The starting design is a 72-residue minibinder that lies against a mostly helical face of its target, a PIN domain protein from Imperialibacter.

Target sequence: MILVDTSVWIEFLKGKTPELTDKMVLELRNRNVLAASPVFGELWQGVKNDREKSIVDTYWRNLPKENETELFIEAGKLSNHYQLFSKEVGLIDCVILSLALKGNHQLWTLDKKLLSVTEEILGVV

Starting design: SFDLFDRLMKLAIKLLIGDDDDALKNEFREAKEEVEAAFENDEEEEEEDDEDDWDPYQYAFMAAEKVEKYLQ

Computed backbone of the complex, before any changes:
Amino acid sequence: MILVDTSVWIEFLKGKTPELTDKMVLELRNRNVLAASPVFGELWQGVKNDREKSIVDTYWRNLPKENETELFIEAGKLSNHYQLFSKEVGLIDCVILSLALKGNHQLWTLDKKLLSVTEEILGVV
Amino acid sequence: SFDLFDRLMKLAIKLLIGDDDDALKNEFREAKEEVEAAFENDEEEEEEDDEDDWDPYQYAFMAAEKVEKYLQ
């Protein structure tokens, strides 16, 4: 599946990038977009009105999810192993990375730092 | 007015995420017609002097447009 991070979600919701929007719609229609609590937690932090809350809540309620029981522990281990804290990758991003590794998911992000780290760890060139 | 747009938004999102239920598709079409009728009956709303970064209503209409592409 594809794990869409907060940066891509925000750009999709703005609707100003047609190629990104079309790709997201394709992945949504194919039931290929995985929802993760760290991503939707960040989206909830940024909502400014009841309409935005409704949109974020509706996506969260209806998208596929995976078991996250051990993800924060695995994220801490991942961060320690690759020294991600010193590379300015925070624990929340490590949780996102750990979910992608555990489920063998593709990570979709606009954050070049996170993308670079993900490609190195997953062995994707 | 808000309730009508909110219903359309929720239906569009459910259809975008691959829920291809025919009853849901019919509800979406009805909700879209209802919103369009409300627009015409209320006169076109005065231009909102709102420079907010994104407009949830424009998002809902964009999502509805993408859904209609799949309903062809």

The binder uses its first and third helices. Its M9, I13 and Y59, with W54 from a loop, gather around target I55, while L16 rests on target V25. Around them, binder D20, D53 and K66 form salt bridges with target R29, K48 and D22, respectively. All structures and effects on binding here are a prediction model's estimates, presumably reasonable but not measured.

Each step makes one or more swaps in the working design, the best binder so far.

## Step 1: M62->T

Binder M62, in helix 3, rests against target T21. With threonine there, the design ranks about the same, and the swap is not kept. The shorter side chain finds no lasting partner, while binder M9 picks up target S54. The contact with T21 appears to count for little.

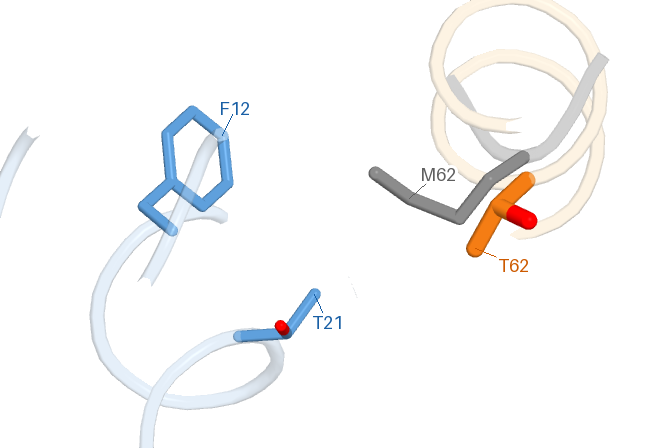
M62->T beside target F12 and T21, with the old side chain gray, the new one orange and target residues blue. Here and below, any dashes link polar atoms that lie close in one sampled model; only those that persist from model to model count as bonds in the text.

## Step 2: F2->Q/I13->W

In helix 1, F2 leans on target R51, and I13 sits among target I55, T58 and Y59. Predicted binding is far weaker after the two swaps, and the binder can no longer be placed reliably. Tryptophan may be too bulky for the space isoleucine fills, though losing the F2 ring could also contribute.

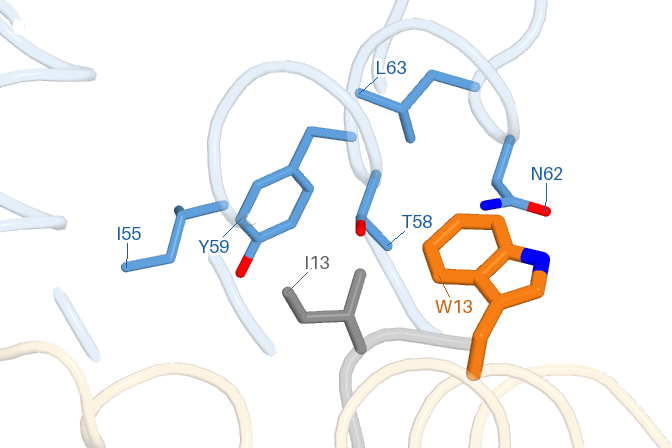
I13->W with target I55, T58, Y59, N62 and L63.

## Step 3: D53->L

This swap removes the charge from the loop residue that pairs with target K48. The ranking hardly moves, so D53 stays. Leucine lies against K48, and binder M62 gains a contact with target F12. Either the salt bridge is worth little or nonpolar packing makes up for it.

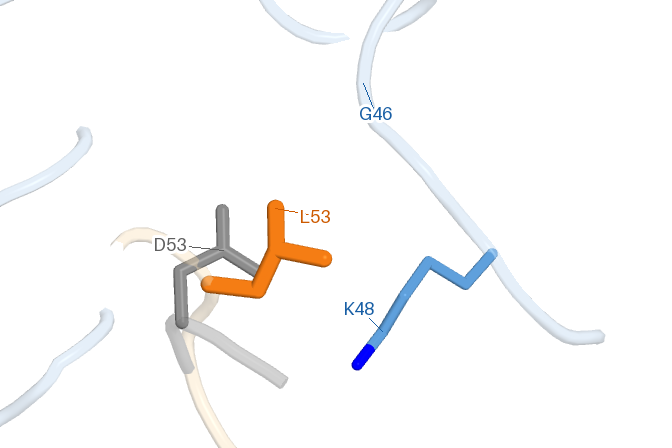
D53->L near target G46 and K48, with the old binder laid onto the new pose.

## Step 4: P56->V

Binder P56 sits early in helix 3, against target R51 and E52. The valine variant is level by the score and is set aside. It touches the same residues, suggesting that a compact side chain serves here even without proline's rigid ring.

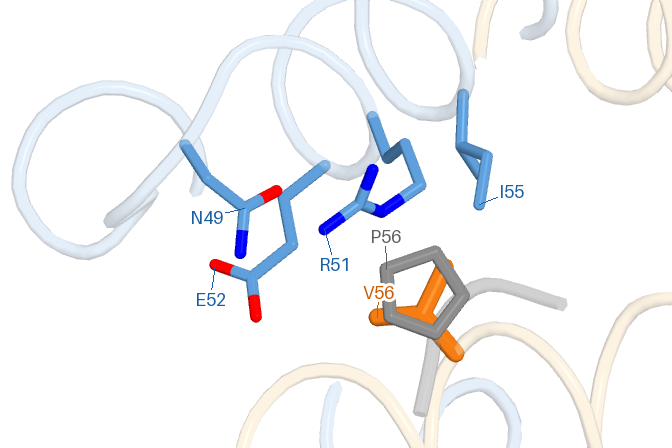
P56->V among target N49, R51, E52 and I55.

## Step 5: M62->F/K66->A

Along helix 3, M62 touches target T21, while K66 pairs with target D22 and lies on V25. Predicted binding is essentially unchanged, and neither swap is adopted. Phenylalanine reaches target F12 as well as T21, whereas alanine gives up the salt bridge and only grazes V25. Both changes may be minor, or a gain may cancel a loss.

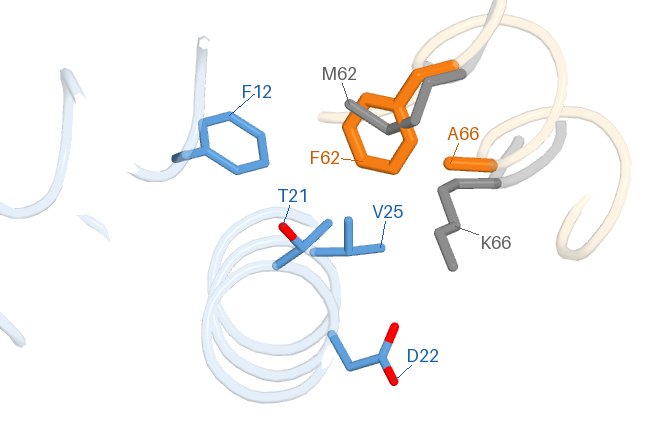
M62->F/K66->A with target F12, T21, D22 and V25.

## Step 6: M9->W/Y59->I

Binder M9 contacts target I55. Binder Y59 nestles against target F12, L13, I55 and the target's own Y59, to which it also hydrogen-bonds. The double variant ranks worse, with no dependable binding pose. Isoleucine cannot supply that hydrogen bond, and tryptophan may crowd I55, but their effects cannot be separated.

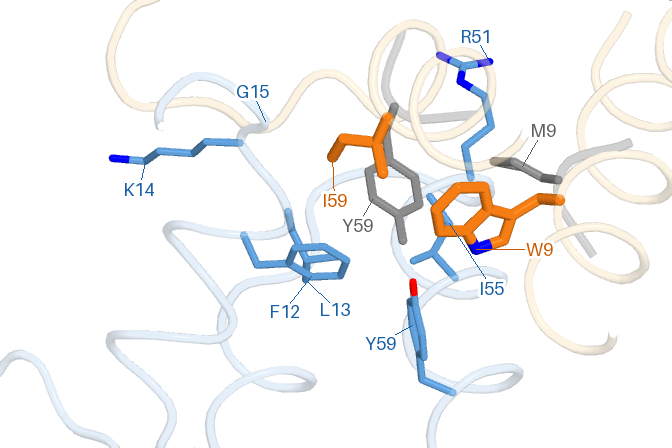
M9->W/Y59->I with target residues including F12, L13, I55 and Y59.

## Step 7: D6->I/Y59->A

Here D6 in helix 1, which hydrogen-bonds to target S54, changes along with the binder tyrosine that faces target F12, L13, I55 and Y59. The result is a poorer predicted binder whose placement is uncertain. Neither new side chain can hydrogen-bond, and alanine would leave most of the ring's space empty. Either loss could be responsible.

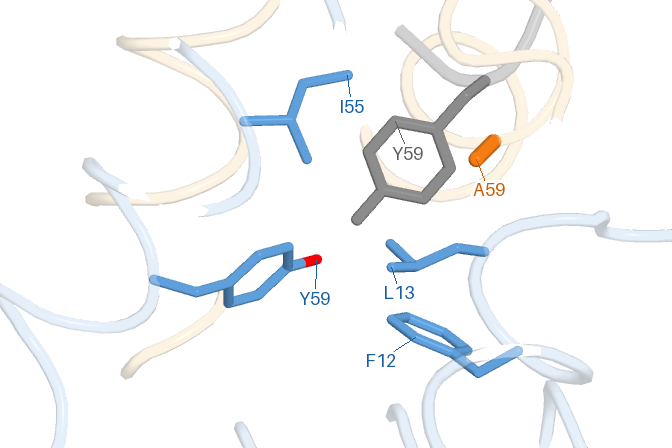
Binder Y59->A facing target F12, L13, I55 and Y59.

## Step 8: I13->Y/D20->Q

Binder I13 fits against target I55, T58 and Y59, and the loop residue D20 pairs with target R29. This combination is far inferior by the score, and no trustworthy pose emerges. As in step 2, a large aromatic at position 13 accompanies a steep drop. That hints at limited room, although neither step changes this position alone.

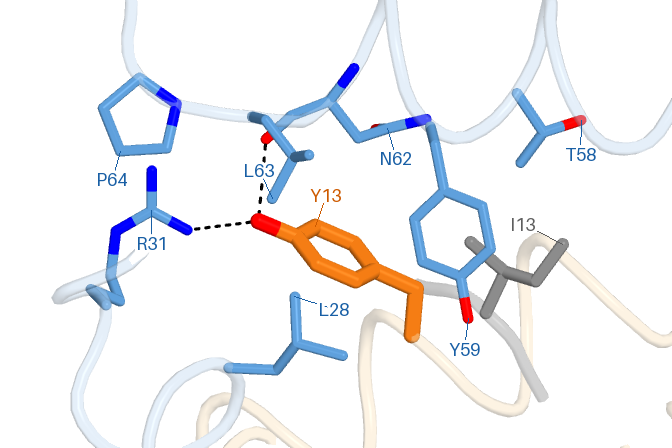
I13->Y with target residues including T58, Y59, N62 and L63.

## Step 9: Y59->H

Binder Y59 now changes alone, putting a smaller ring at the site formed by target F12, L13, I55 and Y59. Predicted binding is far stronger, and this variant becomes the working design.

Histidine keeps the same neighbors and still hydrogen-bonds to target Y59. The gains appear in helix 1, where M9 adds target S54 and T58, and L16 adds target L28. A plausible reading is that the compact ring does tyrosine's job while letting that helix settle more snugly. Isoleucine and alanine are also smaller than tyrosine, but offer neither a flat ring nor a polar group.

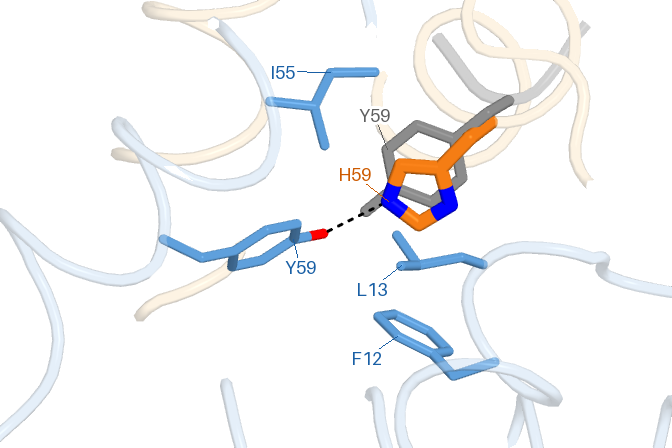
Binder Y59->H among target F12, L13, I55 and Y59.

## Step 10: Y57->F

In helix 3, Y57 lies along target R51 and hydrogen-bonds to it. Removing its hydroxyl makes no real difference to the ranking, so tyrosine remains. Phenylalanine keeps the packing without the hydrogen bond, which therefore seems dispensable, as is common where water can take over.

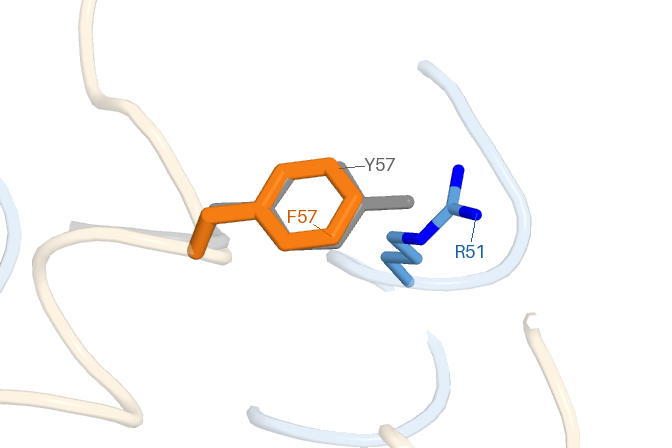
Y57->F next to target R51.

## Step 11: D6->T/H59->Y

Threonine replaces the aspartate bonded to target S54, and tyrosine returns in place of the histidine facing target F12, L13, I55 and Y59. The design ranks far worse. Tyrosine retains the local contacts, but T6 only brushes S54, and binder F5, M9 and L16 lose touch with target R51, T58 and L28, respectively. This largely reverses step 9 and supports the idea that histidine helps seat helix 1, though D6->T may share the blame.

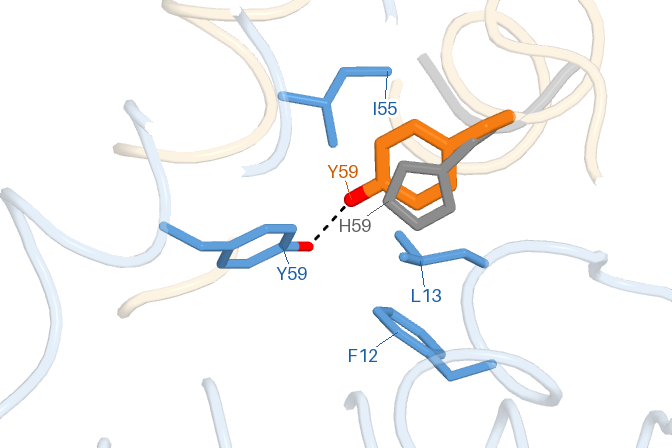
Binder H59->Y with target F12, L13, I55 and Y59.

## Step 12: L16->Y/I17->V

Near the end of helix 1, L16 touches target V25 and L28, and its backbone bonds to that of R29. Binder I17 meets target Y59, N62 and L63 and makes a backbone hydrogen bond to R31. Swapping both weakens predicted binding.

Y16 spreads onto target F12 and Y59 but loses the R29 bond, while V17 trades N62 for L28. Further along the helix, binder F2, F5 and M9 all shed contacts. The larger ring may nudge the helix out of position, though valine's part is unresolved.

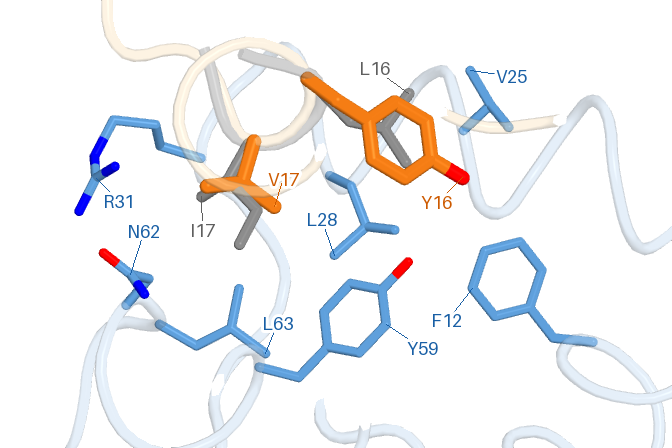
L16->Y/I17->V with target residues including F12, V25, L28, Y59 and L63.

## Step 13: K10->E

Binder K10, midway along helix 1, lies against target T58. Reversing its charge gives a design that is inferior by the score. Glutamate scarcely reaches T58, binder D6 loses its bond to target S54, and binder F2 and M9 part from target D50 and T58. Lysine's long hydrocarbon stem probably packs better, and a new negative charge one turn from D6 may disturb that residue.

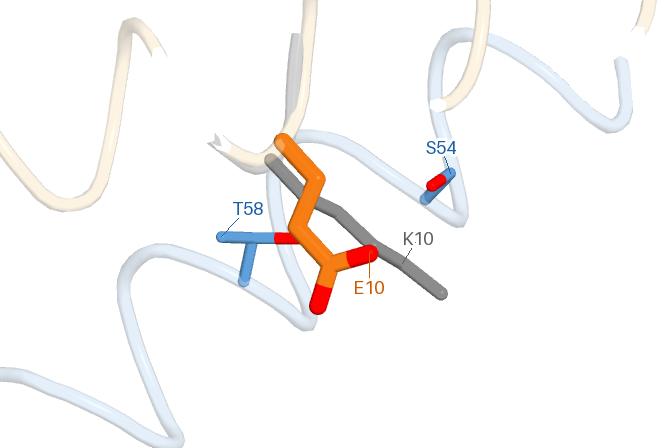
K10->E beside target S54 and T58.

## Step 14: I17->L/Y70->I

Binder I17 contacts target Y59, N62 and L63, while Y70, late in helix 3, covers target V25 and R29. Together the swaps make a better predicted binder, and both join H59 in the working design.

Leucine exchanges target Y59 for L28, keeping N62, L63 and the backbone bond to R31. I70 touches only R29. Binder L16 loses its backbone bond to R29, and K66 leaves target V25. Leucine's shape may suit the space between L28 and L63, but the contacts do not clearly explain the gain, and neither swap can claim it alone.

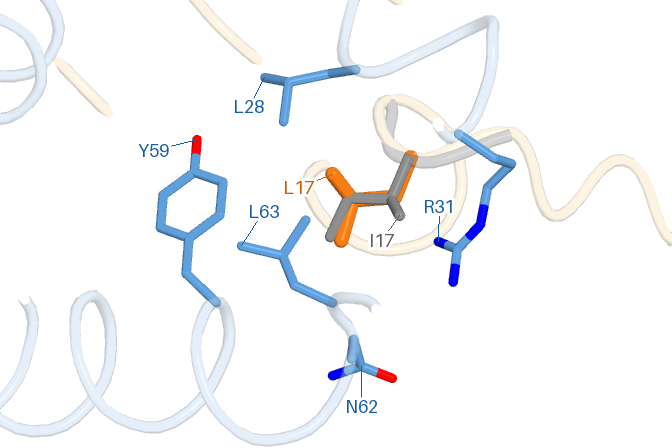
I17->L among target L28, R31, Y59, N62 and L63.

## Step 15: L17->D

Aspartate replaces the leucine lying against target L28, N62 and L63. Expected binding is much weaker, and the binder has no well-defined position. The two side chains branch alike, so the likely cause is the cost of pulling a charged group out of water and setting it between the target's leucines.

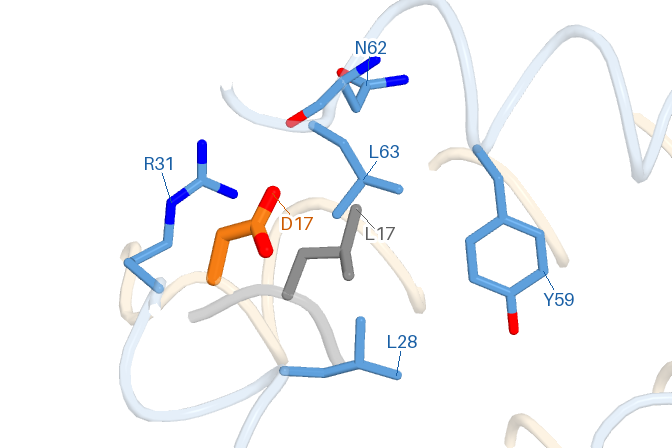
L17->D near target L28, N62 and L63, with the variant laid onto the earlier design's pose.

## Step 16: D53->E

The loop aspartate paired with target K48 is lengthened by one carbon. The two designs rank about equally, and the working design is unchanged. Glutamate preserves the salt bridge and adds some packing on K48. Taken with step 3, this suggests a tolerant position.

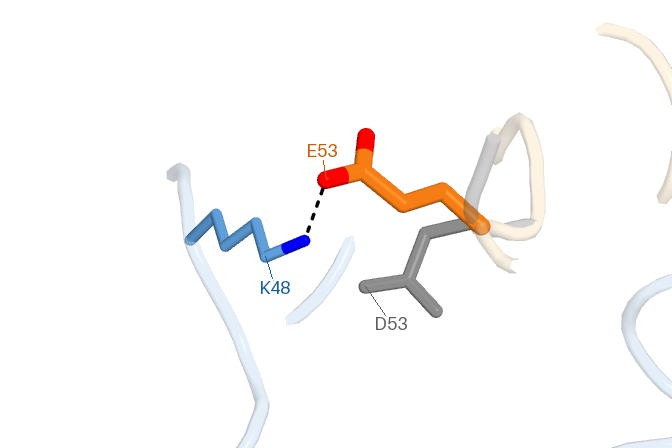
D53->E beside target K48.

## Step 17: L17->Y

An aromatic ring takes the place of binder L17, the neighbor of target L28, N62 and L63. This is a far poorer predicted binder. Tyrosine lies against target R31, L63 and P64, giving up L28, N62 and the backbone bond to R31. A new bond from binder H59 to the backbone of target L13 does not compensate. The ring is probably too large for the place leucine occupies.

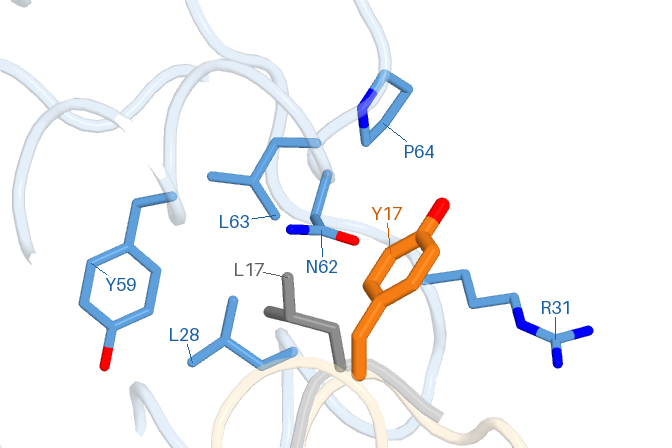
L17->Y with target L28, R31, Y59, N62, L63 and P64.

## Step 18: D20->Q/Q58->Y

Binder D20 forms a salt bridge with target R29, and Q58 in helix 3 hydrogen-bonds to the backbone of target K14. Predicted binding stays about level, and the swaps are not carried forward.

Q20 has no consistent partner, while Y58 lies along target K14, G15 and K16. Binder H59 gains a bond to the backbone of target L13, and binder K10 leaves target T58. Gains and losses may balance. Since D20->Q is tolerated here, I13->Y looks the likelier cause of the drop in step 8.

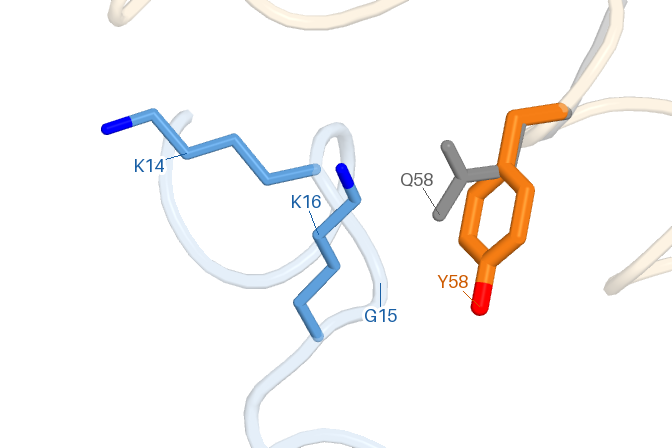
Q58->Y alongside target K14, G15 and K16.

## The final design and what the target favors

The best design overall comes from step 14. It carries I17->L/Y59->H/Y70->I, ranks far better than the start and has a confidently predicted interface.

Final design: SFDLFDRLMKLAIKLLLGDDDDALKNEFREAKEEVEAAFENDEEEEEEDDEDDWDPYQHAFMAAEKVEKILQ

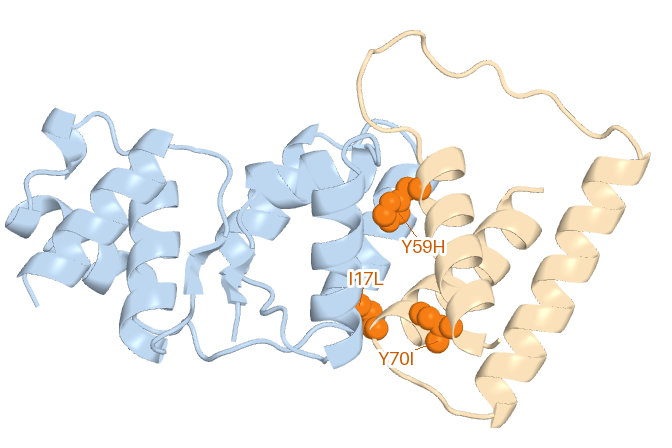
The final complex, with the target pale blue, the binder pale orange and side chains that differ from the start as orange spheres.

The predictions favor a close fit at two largely nonpolar sites. Against target F12, L13, I55 and Y59, they prefer a compact, hydrogen-bonding ring at binder position 59, with histidine well ahead of tyrosine. Between target L28 and L63, they prefer a medium aliphatic side chain at binder position 17, where leucine, introduced together with I70, ranks best and both aspartate and tyrosine are heavily penalized.

Across target S54, I55 and T58, the favored design keeps helix 1 seated through a hydrogen-bonding D6, nonpolar M9 and I13, and the long side chain of K10. Binder W54 also makes broad contact but is never varied. Glutamate at position 10 is best avoided. Large aromatics at 9, 13 and 16, and isoleucine or alanine at 59, also look unfavorable, though that evidence comes from paired swaps.

Binder positions 20, 53, 56, 57, 58, 62 and 66 each accept changes with little net effect. Predicted binding appears to depend less on these outer contacts and salt bridges than on side chains of suitable size and polarity at the two main sites.